The target is a phosphohistidine phosphatase from Gemmatimonadetes.

Target sequence: MNLYLVRHGQAKSETLDPERPLTDVGVQTATRVARFLGKGEHVSVAEIRHSTKLRARQTAEIFSAEAGLRAPLLEMSGLEPMADVVANAAELSHVSHDLMIVGHLPHLSRLASLLVTGNADFDAFSFRECSVLHLRREEDGAREVWRVVWLLYPGLIGRL

Starting minibinder: MLEDFLSAARTNLREARTPEEVEHIVARALDDYFEASGLPPEQREAAREIFGAEAEKALEKVAREEARRR

Predicted complex (target, then binder):
């Protein structure tokens, strides 16, 4: 099972817009990362989940369109910045299809650390806006193991 | 709450390479923290000072690394 954890793109401050949509830079960066994934590595998911925040929905929509993902977008509670990582990790152990999640810090880094190391507070995963972490769940004997396949920072693709 | 957002910001700040990246990371971390905490504007200064101290450490590191690359 392949899991893609995506941090939403750069968003406006609440003082500029209370709904905090993506900035123009956020849209451009998300578009560029999504196009790279669509051209280079074949990314295929059965489902794209995103938090209730506008910035996460907009990022998910861009990734779906620009990477050519043919999967339903599901807005979900429980993906907010302070969401319960233990509950989310337990739910993910029952998912058998490939999945993309668009969310926030600190939740994404804590979730990734919990899945890979068993310790949500392990300081190993840094997400920039529009970063994508590819994890793969594998069976290692009687145990479930989450392996890092790659972490993609937008800066590796180029600047806008 | 504050410590979780601060810890995530510190992780990003360790990898910052320019002063502009430091300023961006801190500004966005504060935006996210203020949204999640619901702190009114008059109660935000303490968090700005705490994140500002982390930014100052990161700026000193960036300056040393830039000097080394020249």

All structures and binding effects described here are computed predictions, plausible at best, and none was measured.

Step 1 made two replacements in the starting binder, the initial template: D4Y in helix 1 and D31E in helix 2. Asp4 had rested against the target's Met82 and Pro106, and Asp31 against its Ser13. The variant ranked far worse and could not be placed reliably on the target. An aromatic ring may have been too bulky at position 4, though the two effects could not be separated.

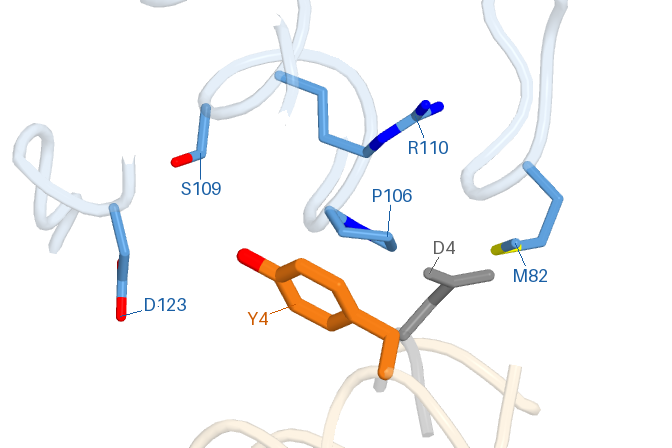
D4Y near Met82, Pro106 and Arg110, with the old side chain in gray, the new one in orange and target residues in blue. Only one of the repeated predictions is pictured each time, with dashes for its possible hydrogen bonds; the text counts only contacts that most of the models share.

Step 2 paired A8R with R14Q in helix 1. Ala8 had sat against the target's Leu105 and Pro106, while Arg14 formed a salt bridge with its Asp123. The pair was predicted to diminish binding sharply, leaving the complex uncertain. A long, charged side chain probably suited that nonpolar patch poorly, and glutamine could not replace the charge of Arg14.

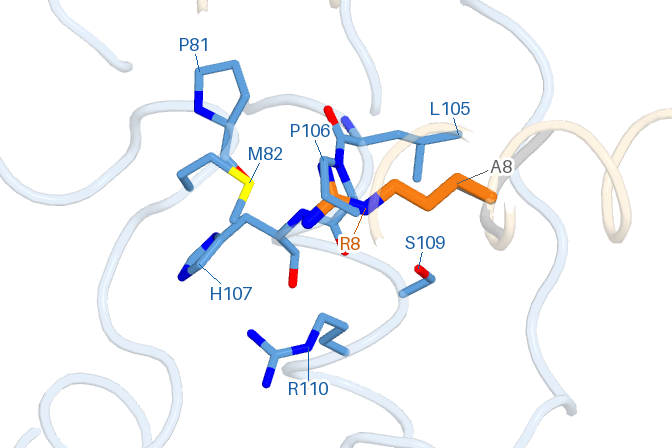
A8R overlaid on the template's pose, near the target's Leu105, Pro106 and Ser109.

Step 3 introduced H24Y and E35W in helix 2. His24 had hydrogen-bonded to the target's Gln10 and Glu129, and Glu35 had formed salt bridges with its Arg20, Lys53 and Arg55. This design underperformed badly in silico, with no dependable binding mode. Removing an acid from that basic cluster was a likely cost, and tyrosine may not have reproduced the histidine's bonds.

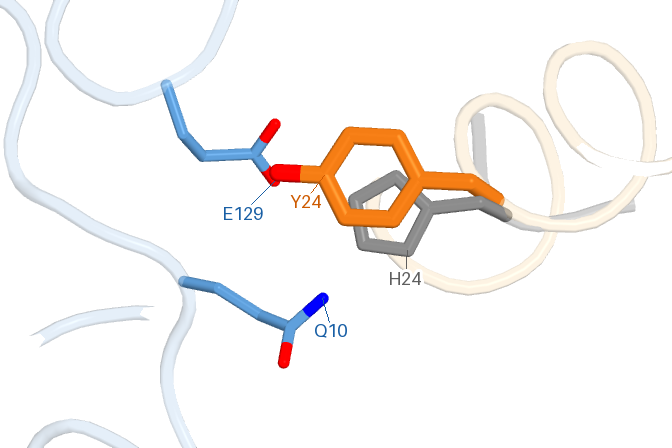
H24Y superimposed on the template's pose, beside the target's Gln10 and Glu129.

Step 4 combined N12S in helix 1 with D32Y in helix 2. Asn12 had hydrogen-bonded to the target's Ser126 and the backbone of its Phe127, and Asp32 had a salt bridge to its Arg20. The result ranked far below the template, and its position on the target was unresolved. Serine may have been too short to fill the site, while tyrosine gave up the charge pairing.

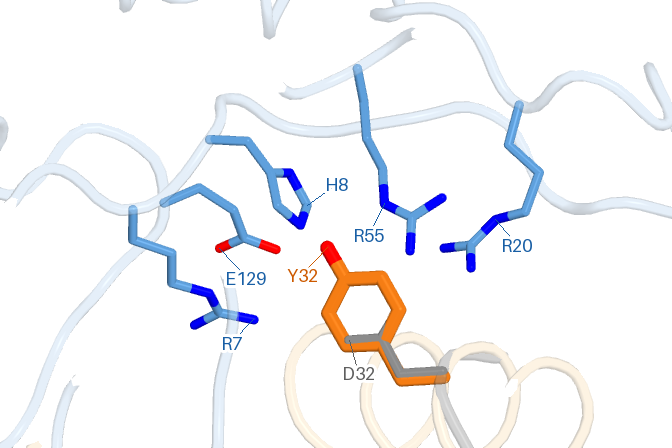
D32Y laid onto the template's pose, near the target's Arg20 and Arg55.

Step 5 tested F5W and E21M. Phe5, in helix 1, had nestled against the target's Pro81, Met82 and Pro106, whereas Glu21, in helix 2, only grazed its Arg128. Predicted binding was much weaker, and no trustworthy arrangement emerged. Given how little Glu21 touched, the larger indole ring at position 5 was the likelier cause.

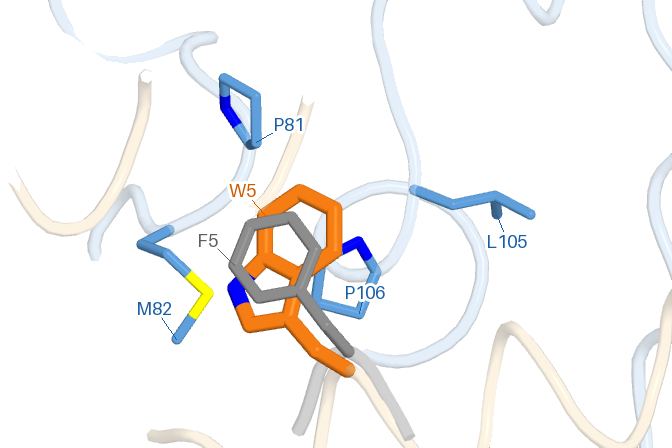
F5W among the target's Pro81, Met82, Leu105 and Pro106.

Step 6 put E21M together with E15D. At the end of helix 1, Glu15 had hydrogen-bonded to the target's Ser126 and Tyr153, with a backbone hydrogen bond to its Arg128. The variant ranked far worse and lacked a reliable fit. Aspartate, one carbon shorter, may have fallen short of those partners. However, E21M was shared with step 5 and could have contributed both times.

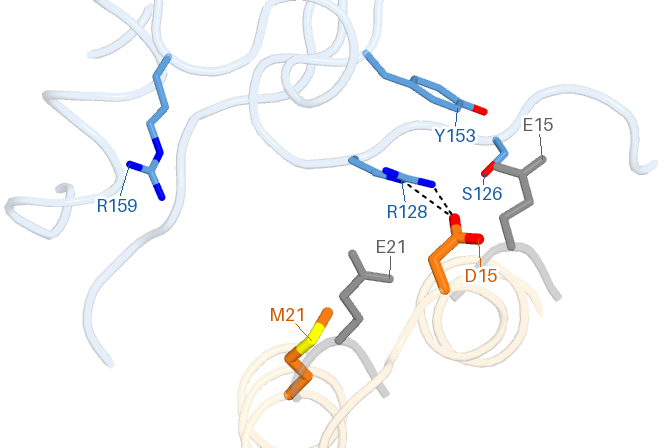
E15D and E21M, with the target's Ser126, Arg128, Tyr153 and Arg159.

Step 7 made M1A and R28K. Met1, at the binder's N-terminus, had leaned on the target's Met82, and Arg28, in helix 2, had lightly brushed its Ala11 and Glu129. These replacements were predicted to diminish binding greatly, and the docking became uncertain. Lost nonpolar contact between the methionines was a possible reason, though these modest contacts hardly explained so large a drop.

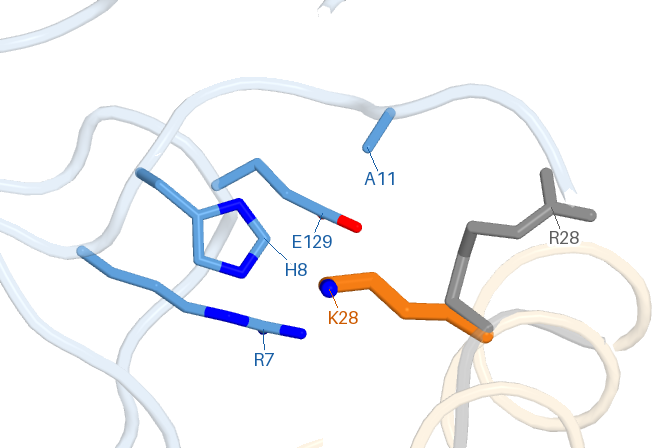
R28K overlaid on the template's pose, near the target's Arg7, Ala11 and Glu129.

Step 8 brought in F5Y and R44D. Phe5 had occupied the target's patch of Pro81, Met82 and Pro106, and Arg44, in helix 3, had a salt bridge to the target's Glu14. The design underperformed by a wide margin in silico, without a credible placement. Tyrosine may have pushed a hydroxyl into a nonpolar site, and the charge reversal could have repelled Glu14.

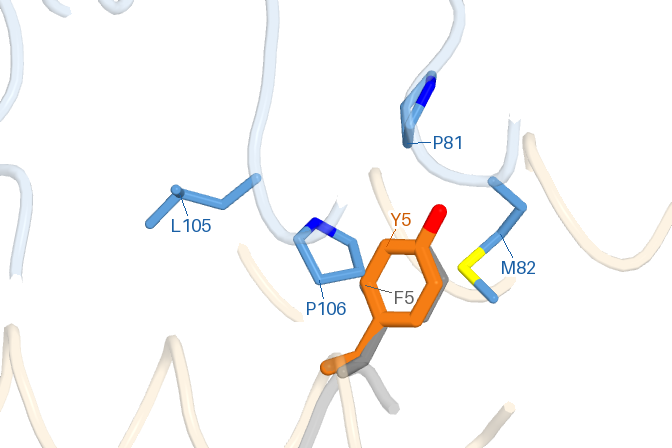
F5Y beside the target's Pro81, Met82, Leu105 and Pro106.

Step 9 joined E15Q to D31E. Glu15 had bonded to the target's Ser126, Tyr153 and Arg128, and Asp31 had touched its Ser13. The variant ranked better and became the template.

Gln15 kept the hydrogen bonds, though it lay less closely against Tyr153, suggesting that length mattered more than charge here. Glu31 still touched Ser13 and now reached the target's Arg20 and hydrogen-bonded to the backbone of its Glu14, despite the like charge nearby. The binder's Arg28 also gained a hydrogen bond to the target's Ala11 backbone, while Asp4 came near the target's similarly charged Asp121. Either replacement could have driven the gain, but D31E was evidently tolerable, pointing to D4Y as the trouble in step 1.

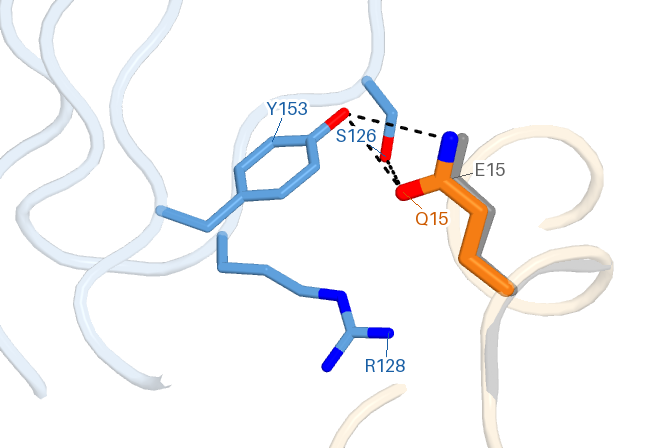
E15Q with the target's Ser126, Arg128 and Tyr153.

Step 10 applied H24S and E31Y to this template. His24 had lain against the target's Gln10 and Glu129, hydrogen-bonding to the latter, and Glu31 had contacted its Ser13, Glu14 and Arg20. The design was predicted to bind far more weakly, with no settled orientation. Serine probably left a gap at position 24, and tyrosine removed an acid from beside Arg20.

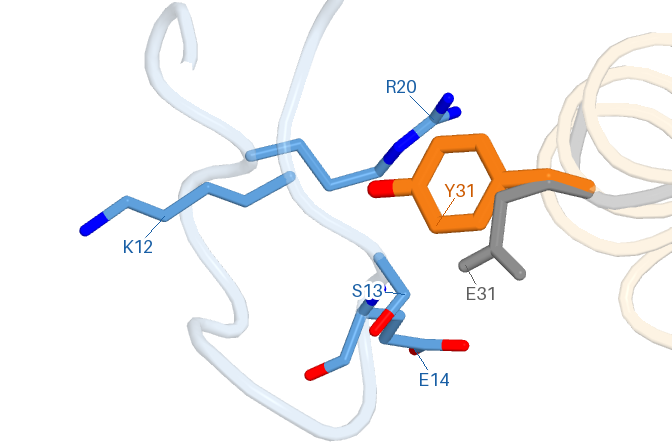
E31Y superimposed on the template's pose, near the target's Ser13, Glu14 and Arg20.

Step 11 tried A8W and R14Y. Ala8 had faced the target's Leu105 and Pro106, and Arg14 had paired with its Asp123. The variant ranked far worse, and the modelled complex was unreliable. Together with step 2, this suggested little room at position 8, whether the side chain was charged or aromatic. Both steps also removed the Arg14 salt bridge, an equally possible explanation.

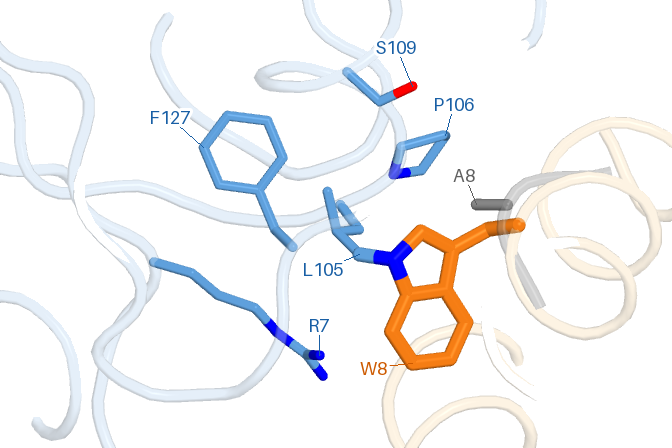
A8W near the target's Leu105, Pro106, Ser109 and Phe127.

Step 12 consisted of A16N and E31W. Ala16, in the loop after helix 1, had made only glancing contact with the target's Arg128, while Glu31 lay along its Ser13, Glu14 and Arg20. In silico, the pair heavily underperformed the template and gave no convincing complex. As with tyrosine, a large uncharged ring seemed ill suited to the polar site around position 31, although Asn16 could also have disturbed the binder's loop.

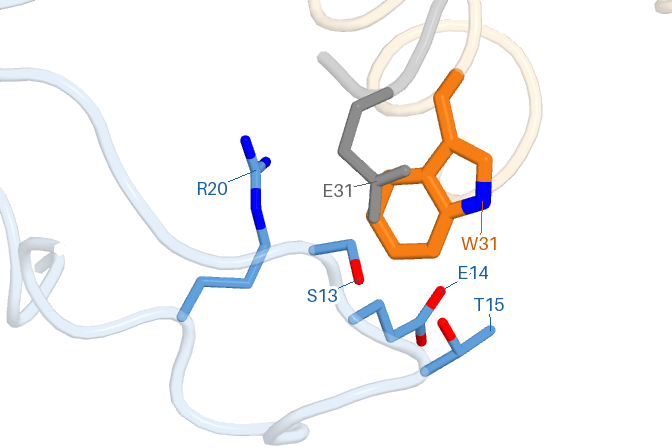
E31W laid onto the template's pose, near the target's Ser13, Glu14 and Arg20.

Step 13 changed neighbors in helix 1 with T11V and N12L. Thr11 had hydrogen-bonded to the target's Asp123 and touched its Ser126, and Asn12 had bonded to Ser126 and the Phe127 backbone. The pair was predicted to boost binding and was carried forward.

Val11 lay against Asp123 and Ser126, and Leu12 against Ser126 and Arg128, without the former hydrogen bonds. Elsewhere, the binder's Asp32 gained a salt bridge to the target's Arg55, and Gln15 lost its bond to Tyr153. Close nonpolar contact along this target loop apparently outweighed polar bonds, which must compete with water. Leucine could fill space that the serine of step 4 could not, though neither replacement was tested alone.

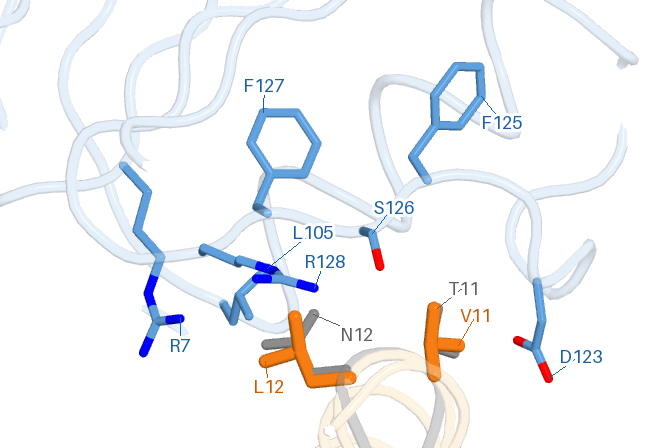
N12L and T11V along the target's Asp123, Ser126, Phe127 and Arg128.

Step 14 introduced S7R in helix 1 and R28T in helix 2. The binder's Ser7 had hydrogen-bonded to the target's Asp123. Arg28 had bonded to the backbone of the target's Ala11 but sat close to its positively charged Arg20. The design outperformed the template in silico and replaced it.

The binder's new Arg7 formed a salt bridge with Asp123, lay against Asp121 and hydrogen-bonded to that residue's backbone. Thr28 only skimmed the target's Arg7 and Glu129. The gain plausibly came from adding positive charge at an acidic loop, removing it near a basic cluster, or both.

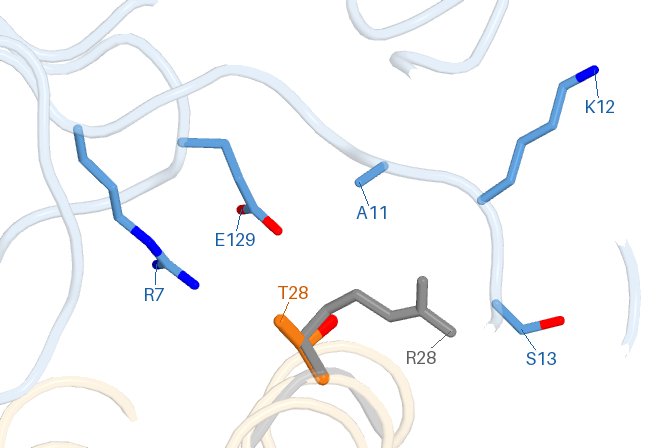
R28T near the target's Arg7, Ala11 and Glu129.

Step 15 combined D32Y with R44K. Asp32 by then had salt bridges to the target's Arg20 and Arg55, whereas Arg44 had little remaining contact with its Glu14. The variant ranked far worse and could not be positioned with confidence. Because R44K kept the charge at a marginal site, losing the acid at position 32 was the likelier cause, consistent with step 4.

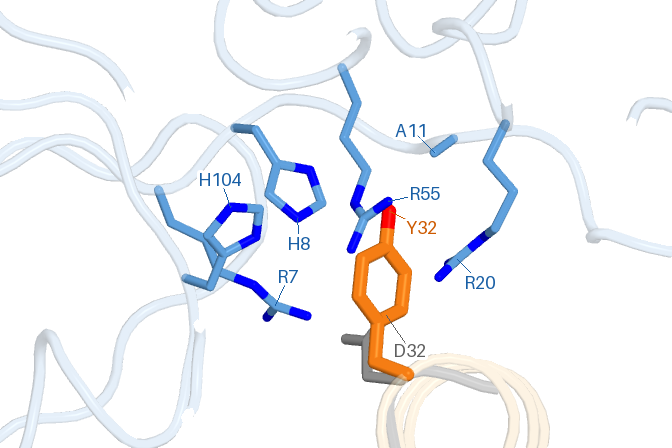
D32Y overlaid on the template's pose, near the target's Arg7, Arg20 and Arg55.

Step 16 made M1R and T28R. Met1 had rested on the target's Met82, and Thr28 had been at the fringe of its Arg7 and Glu129. The design was predicted to bind much more weakly, so the template stood.

Arg28 regained the hydrogen bond to the Ala11 backbone, but Arg1 scarcely reached Met82. The binder's Asp4 lost contact with Met82 and lay against the target's Arg110, and Glu31 lost its bond to the Glu14 backbone. Since earlier templates had accommodated Arg28, the loosened contact at Met82 may have mattered more, echoing step 7.

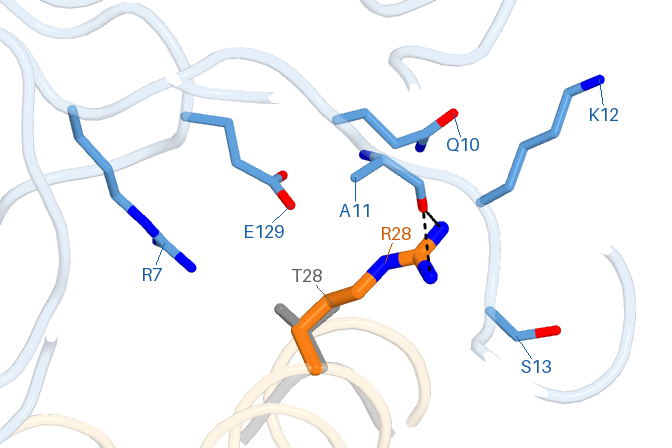
T28R near the target's Arg7, Gln10, Ala11 and Glu129.

The best design was the one from step 14, carrying S7R, T11V, N12L, E15Q, R28T and D31E. It ranked far better than the start and had a confidently predicted interface.

Final sequence: MLEDFLRAARVLLRQARTPEEVEHIVATALEDYFEASGLPPEQREAAREIFGAEAEKALEKVAREEARRR

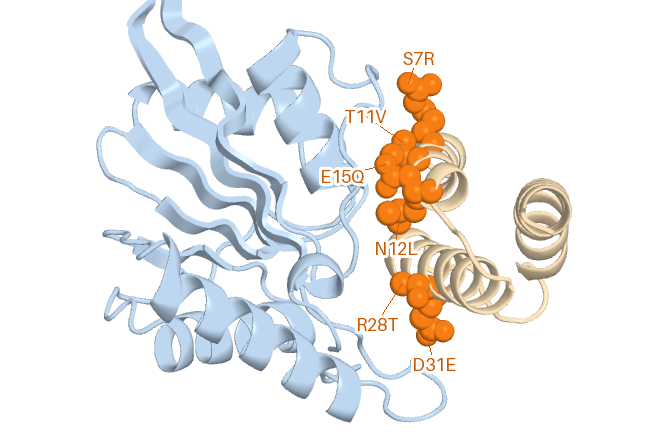
The final complex, with the target in pale blue, the binder in pale orange and side chains that differ from the start as orange spheres.

The predictions favored a binder that met this target with two helices, although every replacement was judged as part of a pair. On helix 1, they favored Met1, Phe5 and a small Ala8 against the target's nonpolar Pro81, Met82, Leu105 and Pro106, with Asp4 alongside, pairing with its Arg110. Along the target loop from Asp121 to Arg128, the preferred set was arginine at position 7, medium-sized aliphatic side chains at 11 and 12, and glutamine at 15 to hydrogen-bond with Ser126.

On helix 2, they favored His24 against the target's Gln10 and Glu129, a small neutral residue at 28, and the acids Glu31, Asp32 and Glu35 facing the basic cluster of Arg20, Lys53 and Arg55. Designs ranked far worse when they traded those acids for aromatic rings, enlarged positions 4, 5 or 8, shortened positions 12, 15 or 24, or gave up Met1 or Arg14.